The antibody Fv studied here covered a mixed surface of an Xcc1710-like domain-containing protein from a Gammaproteobacteria bacterium. Helices, strands and the loops between them all contributed, interspersing hydrophobic side chains with acidic and polar ones.

Target sequence: MELTKDNSNNNNFIKNYENHIVYIGNSVYKKNIIISRRKIDVWNIIGIESLSIDDFSLILDLNPEIVIVGTGDKFLSPNPEILYNLNNNNIGLEYMITESACKTFNVLLSENRNVVAALYL

Starting design: VH: QVQLVESGGGLVQPGGSLRLSCAASGFSLSFLEMSWVRQAPGKGLEWVSAIGGIAGDTYYADSVKGRFTISRDNSKNTLYLQMNSLRAEDTAVYYCARLGGSSYYEELRGVWGQGTLVTVSS VL: QSALTQPASVSGSPGQSITISCTGTSSDVEYLRYVSWYQQHPGKAPKLMIYGDKYRPSGVSNRFSGSKSGNTASLTISGLQAGDEADYYCSSEAYGEPYHVFGTGTKVEIK

Predicted starting complex, target first:
Amino acid sequence: MELTKDNSNNNNFIKNYENHIVYIGNSVYKKNIIISRRKIDVWNIIGIESLSIDDFSLILDLNPEIVIVGTGDKFLSPNPEILYNLNNNNIGLEYMITESACKTFNVLLSENRNVVAALYL
Amino acid sequence: QVQLVESGGGLVQPGGSLRLSCAASGFSLSFLEMSWVRQAPGKGLEWVSAIGGIAGDTYYADSVKGRFTISRDNSKNTLYLQMNSLRAEDTAVYYCARLGGSSYYEELRGVWGQGTLVTVSS
Amino acid sequence: QSALTQPASVSGSPGQSITISCTGTSSDVEYLRYVSWYQQHPGKAPKLMIYGDKYRPSGVSNRFSGSKSGNTASLTISGLQAGDEADYYCSSEAYGEPYHVFGTGTKVEIK
């Protein structure tokens, strides 16, 4: 599906991801972020391999339909405690490498889905 | 209602080819990790292949690498397994399944089709 | 073609508890990561009973419990019933890649 850049002008479509940098609108992000349709926040995590449910507190507050976690350059599978807790709140969880997470976020956003991306850069 | 339905199995001679299909309904498989798992008659489960995310990275068991190709057509919500250079040991029921821990929501966790039989025999 | 090691069969009497073991290796792609357990009745597709070492999907009886210690996972079935007679498979995810290894399977028999 082709992205519609002139509709819903405040939507946080990701323009590019390269060299561990995410480009959204006229802004550049070099730190890990949590991104939704209208908000971008810093994702303060110790490391992608040591995520805990506490690292998802902002995401629980946003109450999305689904969270897409970008795990950087290598695939990692989710900690089952995180999956279990998010699913109990009716929040879907999918992990993928960050490049794929950016593309998936844009597609779901263009489909008007309630999506959050948590990106490890 | 969430469902996976396999088709395309049948009898084929050694060296032949088949393409299996797995139609998903009740959910979109476009960004989900999906797998093929097979079970030879009277034997256990063997993981065969997986495809992941929108990027569509593909993974194969050593026993099928170079002969089998997993693919997905998002417009048809269908997963495929192209099987070439078939051998007698490929005889099995083939399942498509949602494996692993990641899930959109609980109803998608552990979803399996009913399987399709592939018989490779002279 | 590696497979996780399970006993070929385990038997018990109605109402008793049994435990099925699943062992990987300590130093290669067969080292246990997050473990799932599947129940399979003859002619049917596998059913997920446990994921993530110990979590039960909705609709799975609390008679089924999973645990893992070191490179060995266990499925315990308490209060055995006739409907528990089936084949059981463990599986583990590989580290760093989305591929899976299944166990050799265990037939559970009710005496």

Nothing was measured in the laboratory: the structures were predicted, and each effect was judged from the computed interface. Every candidate was built on, and compared with, the best design so far, termed the reference. Binder residues are marked heavy or light and numbered sequentially along each chain, rather than by an antibody convention; unmarked residues belong to the target.

## Heavy position 102

The first candidate changed heavy serine 102 to tyrosine in CDR-H3, where the serine only grazed Pro78 and Leu83. The replacement was predicted to be deleterious and was set aside. The ring packed against Phe75, Pro78 and Leu83, while heavy Phe31 lost contact with Ile68. Although an aromatic group suits such hydrophobic partners, accommodating it may have disturbed packing elsewhere.

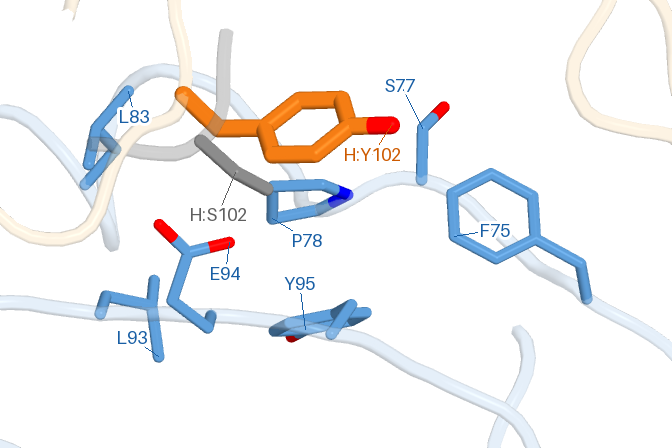
Heavy serine 102 to tyrosine near Phe75, Pro78 and Leu83, with the old side chain gray, the new one orange and target residues blue. The close-ups each come from a single predicted structure, whose polar contacts are dashed; a bond that most other predictions lack is treated as absent in the text.

## Heavy position 54

In CDR-H2, heavy isoleucine 54 to tyrosine altered a residue resting on the helical Thr104 and Val107. Predicted binding was essentially unchanged, and the starting design remained the reference. The tyrosine kept both contacts and added a backbone hydrogen bond to Thr104, suggesting that this patch accepted aliphatic and aromatic packing about equally.

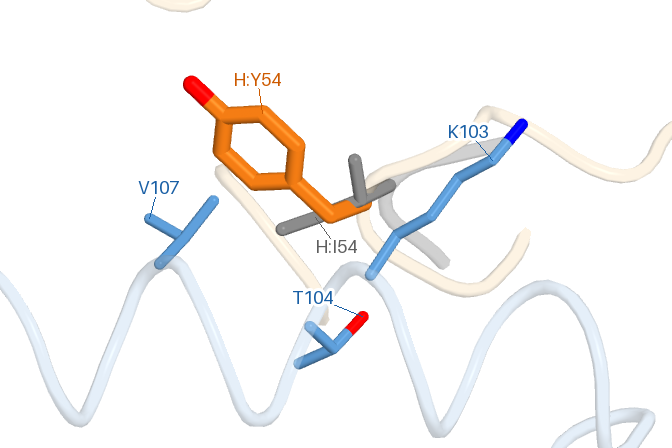
Heavy isoleucine 54 to tyrosine beside Lys103, Thr104 and Val107.

## Heavy position 33

Heavy glutamate 33 to valine replaced a CDR-H1 residue in marginal contact with Phe75. The change was predicted to be beneficial, and this candidate became the reference. The valine packed on Phe75, and light Tyr95 gained packing with Glu49, although heavy Phe31 again parted from Ile68. A compact hydrocarbon probably suited the phenyl ring better than a carboxylate, which is costly to shield from water.

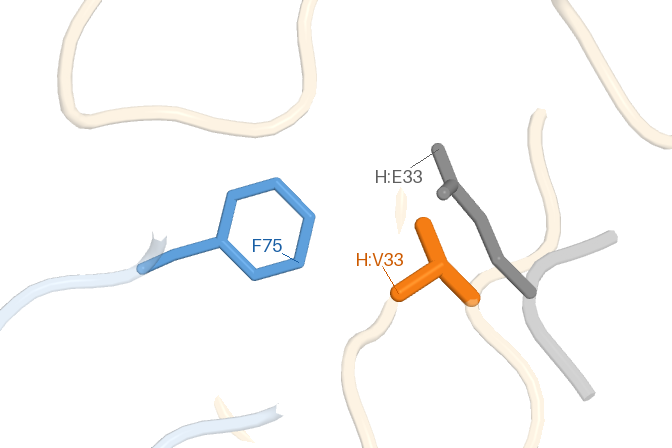
Heavy glutamate 33 to valine next to Phe75.

## Heavy position 52

The next replacement, heavy glycine 52 to serine, fell at a CDR-H2 position without persistent target contact. Predicted binding was stronger, and the serine was carried forward. It only brushed Phe75, Tyr95, Met96 and Ser100, but its surroundings shifted: heavy Phe31 regained Ile68, heavy Ile54 formed a backbone hydrogen bond to Thr104, and light Arg33 bonded to Ser77, while heavy Ala55 left Ser100. The benefit may therefore have been indirect, with serine favoring a loop shape that seated neighboring residues well.

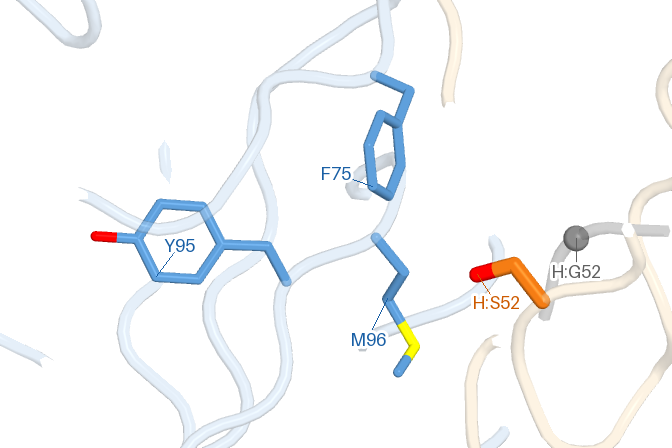
Heavy glycine 52 to serine near Phe75, Tyr95 and Met96.

## Heavy positions 54 and 106, light position 99

This candidate combined heavy isoleucine 54 to tyrosine, heavy glutamate 106 to serine and light tyrosine 99 to arginine. The isoleucine packed on Thr104 and Val107 and bonded to Thr104 through the backbone; the other two had no stable target partners. Together the replacements were predicted to be beneficial, and all three entered the reference.

Heavy Tyr54 reproduced the isoleucine's contacts, heavy Ser106 lightly met Asn87, and light Arg99 remained out of contact. These contacts did not explain the gain, and no single replacement could be credited. A more positive net charge might have helped near the target's glutamates.

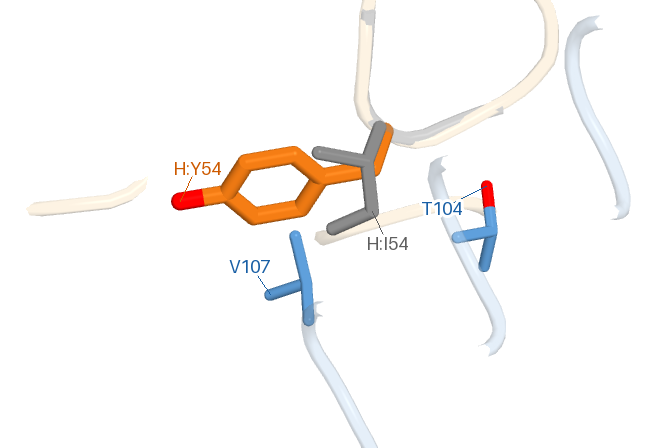
Heavy isoleucine 54 to tyrosine against Thr104 and Val107.

## Heavy position 102 in a new background

Heavy serine 102 to tyrosine was tried again, the serine now lacking any lasting contact. This time the predicted effect was neutral, and the serine stayed. The ring packed only on Phe75. Its cost apparently depended on the surrounding sequence, but in neither background was the extra bulk an advantage.

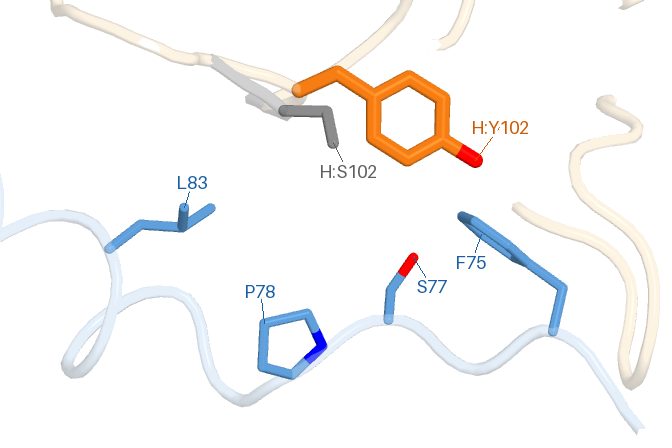
Heavy serine 102 to tyrosine with Phe75, Ser77, Pro78 and Leu83.

## Heavy position 104

Heavy tyrosine 104 to valine shortened a CDR-H3 residue that packed on Ile66 and Gly92 and made backbone hydrogen bonds with Asn87 and Leu93. Predicted binding held steady, so the reference was kept. The valine lacked those bonds but packed on Ile66, Gly92 and Glu94, while heavy Leu32 lost Glu94. The aromatic ring thus appeared dispensable.

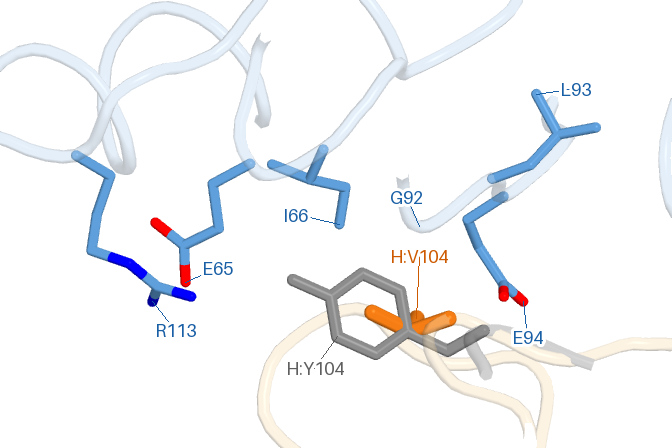
Heavy tyrosine 104 to valine among Glu65, Ile66, Gly92, Leu93, Glu94 and Arg113.

## Heavy position 53

Heavy glycine 53 to leucine added a side chain where CDR-H2 just reached Met96 and Thr104. The replacement was predicted to be strongly deleterious and was discarded. The leucine packed on Ser100 and light Tyr55 gained Glu81, but heavy Phe31 lost Ile68, and backbone hydrogen bonds from heavy Val33 to Glu94 and heavy Tyr54 to Thr104 disappeared. Glycine probably permitted a close approach, or a backbone conformation, that leucine could not.

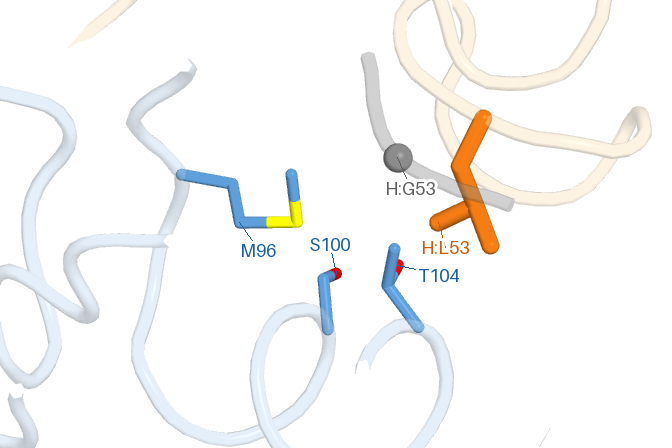
Heavy glycine 53 to leucine near Met96, Ser100 and Thr104.

## Heavy position 105

Heavy tyrosine 105 to arginine exchanged a CDR-H3 ring that lay on Ile91 and Gly92 and hydrogen-bonded to the Glu65 backbone. The prediction was neutral, leaving the reference in place. The arginine gave up these interactions and merely skimmed Asn87, which implied that they contributed little overall.

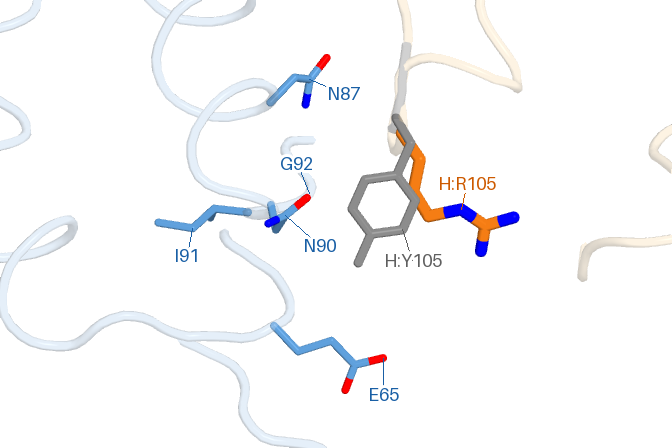
Heavy tyrosine 105 to arginine with Glu65, Asn87, Asn90, Ile91 and Gly92.

## Proline at heavy position 52

Heavy serine 52 to proline replaced a residue in slight contact with Phe75, Tyr95 and Met96. Predicted binding was much weaker, and the serine was retained. The proline only grazed Ser100. Heavy Tyr54 and heavy Ala55 gained packing on Lys103 and Ser100, respectively, but the hydrogen bonds from heavy Tyr54 to Thr104 and heavy Asp57 to Ser100 were lost. Proline restricts the backbone and lacks an amide hydrogen, so it plausibly distorted the loop shape that serine supported.

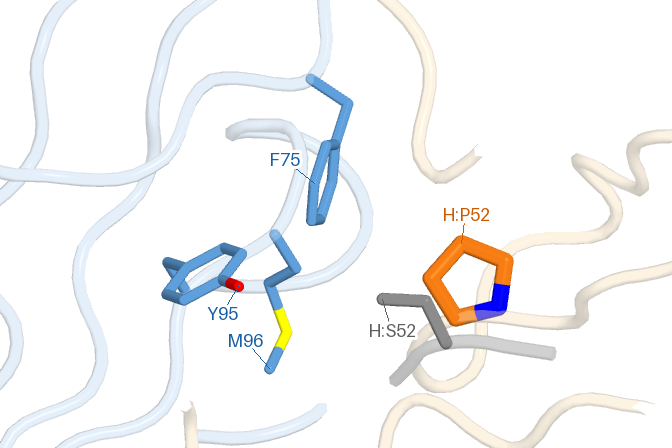
Heavy serine 52 to proline beside Phe75, Tyr95 and Met96.

## Glycine at heavy position 104

Heavy tyrosine 104 to glycine removed the side chain covering Ile66 and Gly92, at a residue also bonded through its backbone to Asn87 and Leu93. This was predicted to be neutral and was not adopted. The glycine preserved both bonds and added another to Glu94. Neighboring heavy Ser103 gained hydrogen bonds to Glu94 and the Leu93 backbone, and also packed on Glu94. Taken with the valine result, this suggested that packing and hydrogen bonding could substitute for each other here.

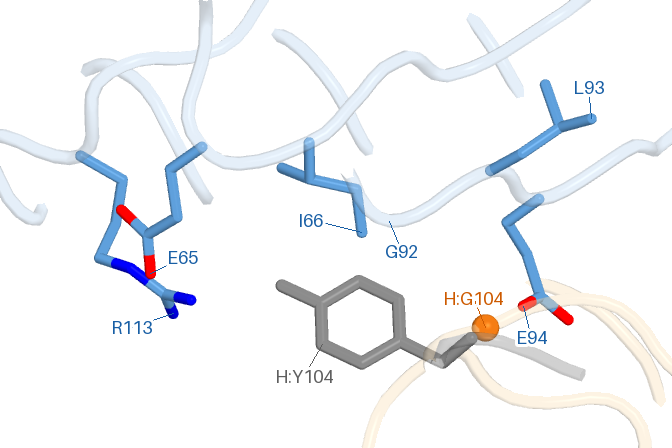
Heavy tyrosine 104 to glycine among Glu65, Ile66, Gly92, Leu93, Glu94 and Arg113.

## Heavy positions 52, 54 and 106

Two reversions, heavy serine 52 to glycine and heavy tyrosine 54 to isoleucine, accompanied heavy serine 106 to proline. The first serine had brushed Phe75, Tyr95 and Met96, and the second Asn87; the tyrosine had packed on Thr104 and Val107, with a backbone bond to Thr104. The combination was predicted to be deleterious, so the reference stood.

Heavy Gly52 made no sustained contact, heavy Ile54 packed on Lys103, Thr104 and Val107 without the bond, and heavy Pro106 packed on Asn87. The decline was consistent with the earlier benefit of heavy Ser52, although the three effects could not be separated.

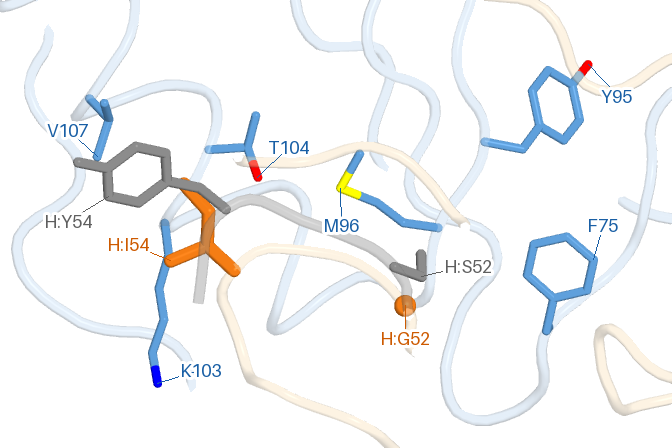
Heavy tyrosine 54 to isoleucine and heavy serine 52 to glycine, with Phe75, Tyr95, Met96, Lys103, Thr104 and Val107.

## Heavy positions 101 and 103, light position 98

Heavy glycine 101 to tyrosine and heavy serine 103 to aspartate were joined by light proline 98 to threonine. The glycine had lightly touched Leu83, the serine had skirted Leu83, Asn87, Leu93 and Glu94, and the proline had packed on Phe75. Predicted binding became far weaker, and none was kept.

Heavy Tyr101 packed on Ser77, heavy Asp103 made a backbone bond to Asn87, and both light Thr98 and heavy Tyr59 contacted Phe75. However, light Gly96 lost its main-chain hydrogen bond with Phe75. Crowding, a negative charge near Glu94 or a loosened CDR-L3 could each have contributed.

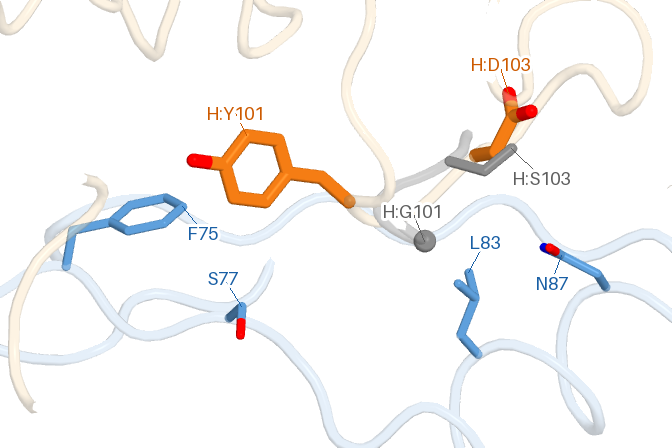
Heavy serine 103 to aspartate and heavy glycine 101 to tyrosine, with Phe75, Ser77, Leu83 and Asn87.

## Proline at heavy position 105

Heavy tyrosine 105 to proline removed the ring that engaged Ile91, Gly92 and the Glu65 backbone. No clear change in binding was predicted, and the tyrosine remained. The proline had no steady partner. Heavy Tyr104 now packed on and bonded to Glu65 but lost its backbone bond with Leu93, and heavy Leu32 left Glu94. This stretch of CDR-H3 seemed able to rearrange at little cost.

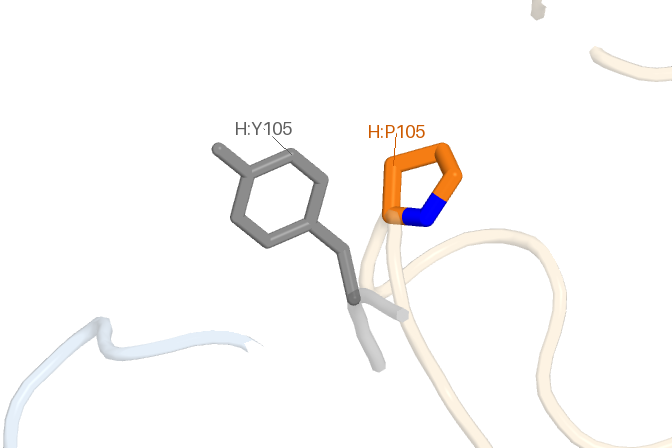
Heavy tyrosine 105 to proline, with the old binder overlaid on the new pose and no target residue near enough to be drawn.

## Heavy position 57

Heavy aspartate 57 to methionine changed a CDR-H2 residue that packed on Ile97 and hydrogen-bonded to Ser100. The replacement was predicted to be deleterious, and the aspartate was retained. Methionine kept the Ile97 contact but not the bond, probably because its thioether is a poor substitute for a carboxylate as a hydrogen-bond acceptor.

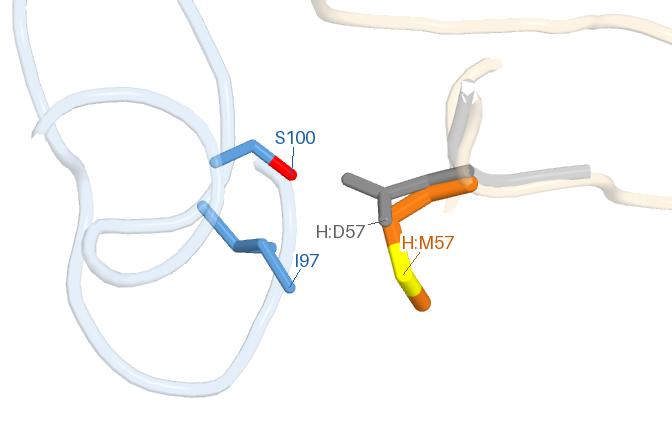
Heavy aspartate 57 to methionine beside Ile97 and Ser100.

## The resulting design

The best design was the fifth candidate, carrying heavy Val33, Ser52, Tyr54 and Ser106 together with light Arg99. Its predicted binding was much stronger than that of the starting design, and its interface was modelled with confidence.

Final design: VH: QVQLVESGGGLVQPGGSLRLSCAASGFSLSFLVMSWVRQAPGKGLEWVSAISGYAGDTYYADSVKGRFTISRDNSKNTLYLQMNSLRAEDTAVYYCARLGGSSYYSELRGVWGQGTLVTVSS VL: QSALTQPASVSGSPGQSITISCTGTSSDVEYLRYVSWYQQHPGKAPKLMIYGDKYRPSGVSNRFSGSKSGNTASLTISGLQAGDEADYYCSSEAYGEPRHVFGTGTKVEIK

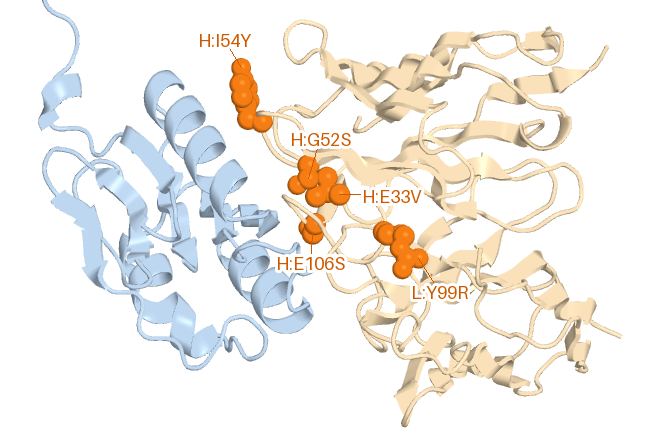
The whole final complex, with the target pale blue, the binder pale orange and side chains differing from the start as orange spheres.

The predictions favored a compact hydrophobic residue at heavy 33 against Phe75 and a closely fitted CDR-H2: serine at heavy 52, glycine at heavy 53, isoleucine or tyrosine at heavy 54 over Thr104 and Val107, and aspartate at heavy 57 to bond with Ser100. The modelled interface also rested on residues never varied. Heavy Phe31 covered Ile66, Ile68, Glu94, Thr104 and Leu108, heavy Arg98 formed a salt bridge with Glu94, and heavy Arg109 bonded to Asn87. Light Tyr34 and light Tyr55 packed on Pro80, while light Glu93, light Tyr95 and light Gly96 bonded to Ser77, Glu49 and the Phe75 backbone, respectively.

Heavy 104 and 105 tolerated very different side chains despite their many contacts, and tyrosine at heavy 102 offered no gain. The predictions argued against proline at heavy 52, bulk at heavy 53, loss of the polar group at heavy 57, and the combined introduction of heavy Tyr101, heavy Asp103 and light Thr98.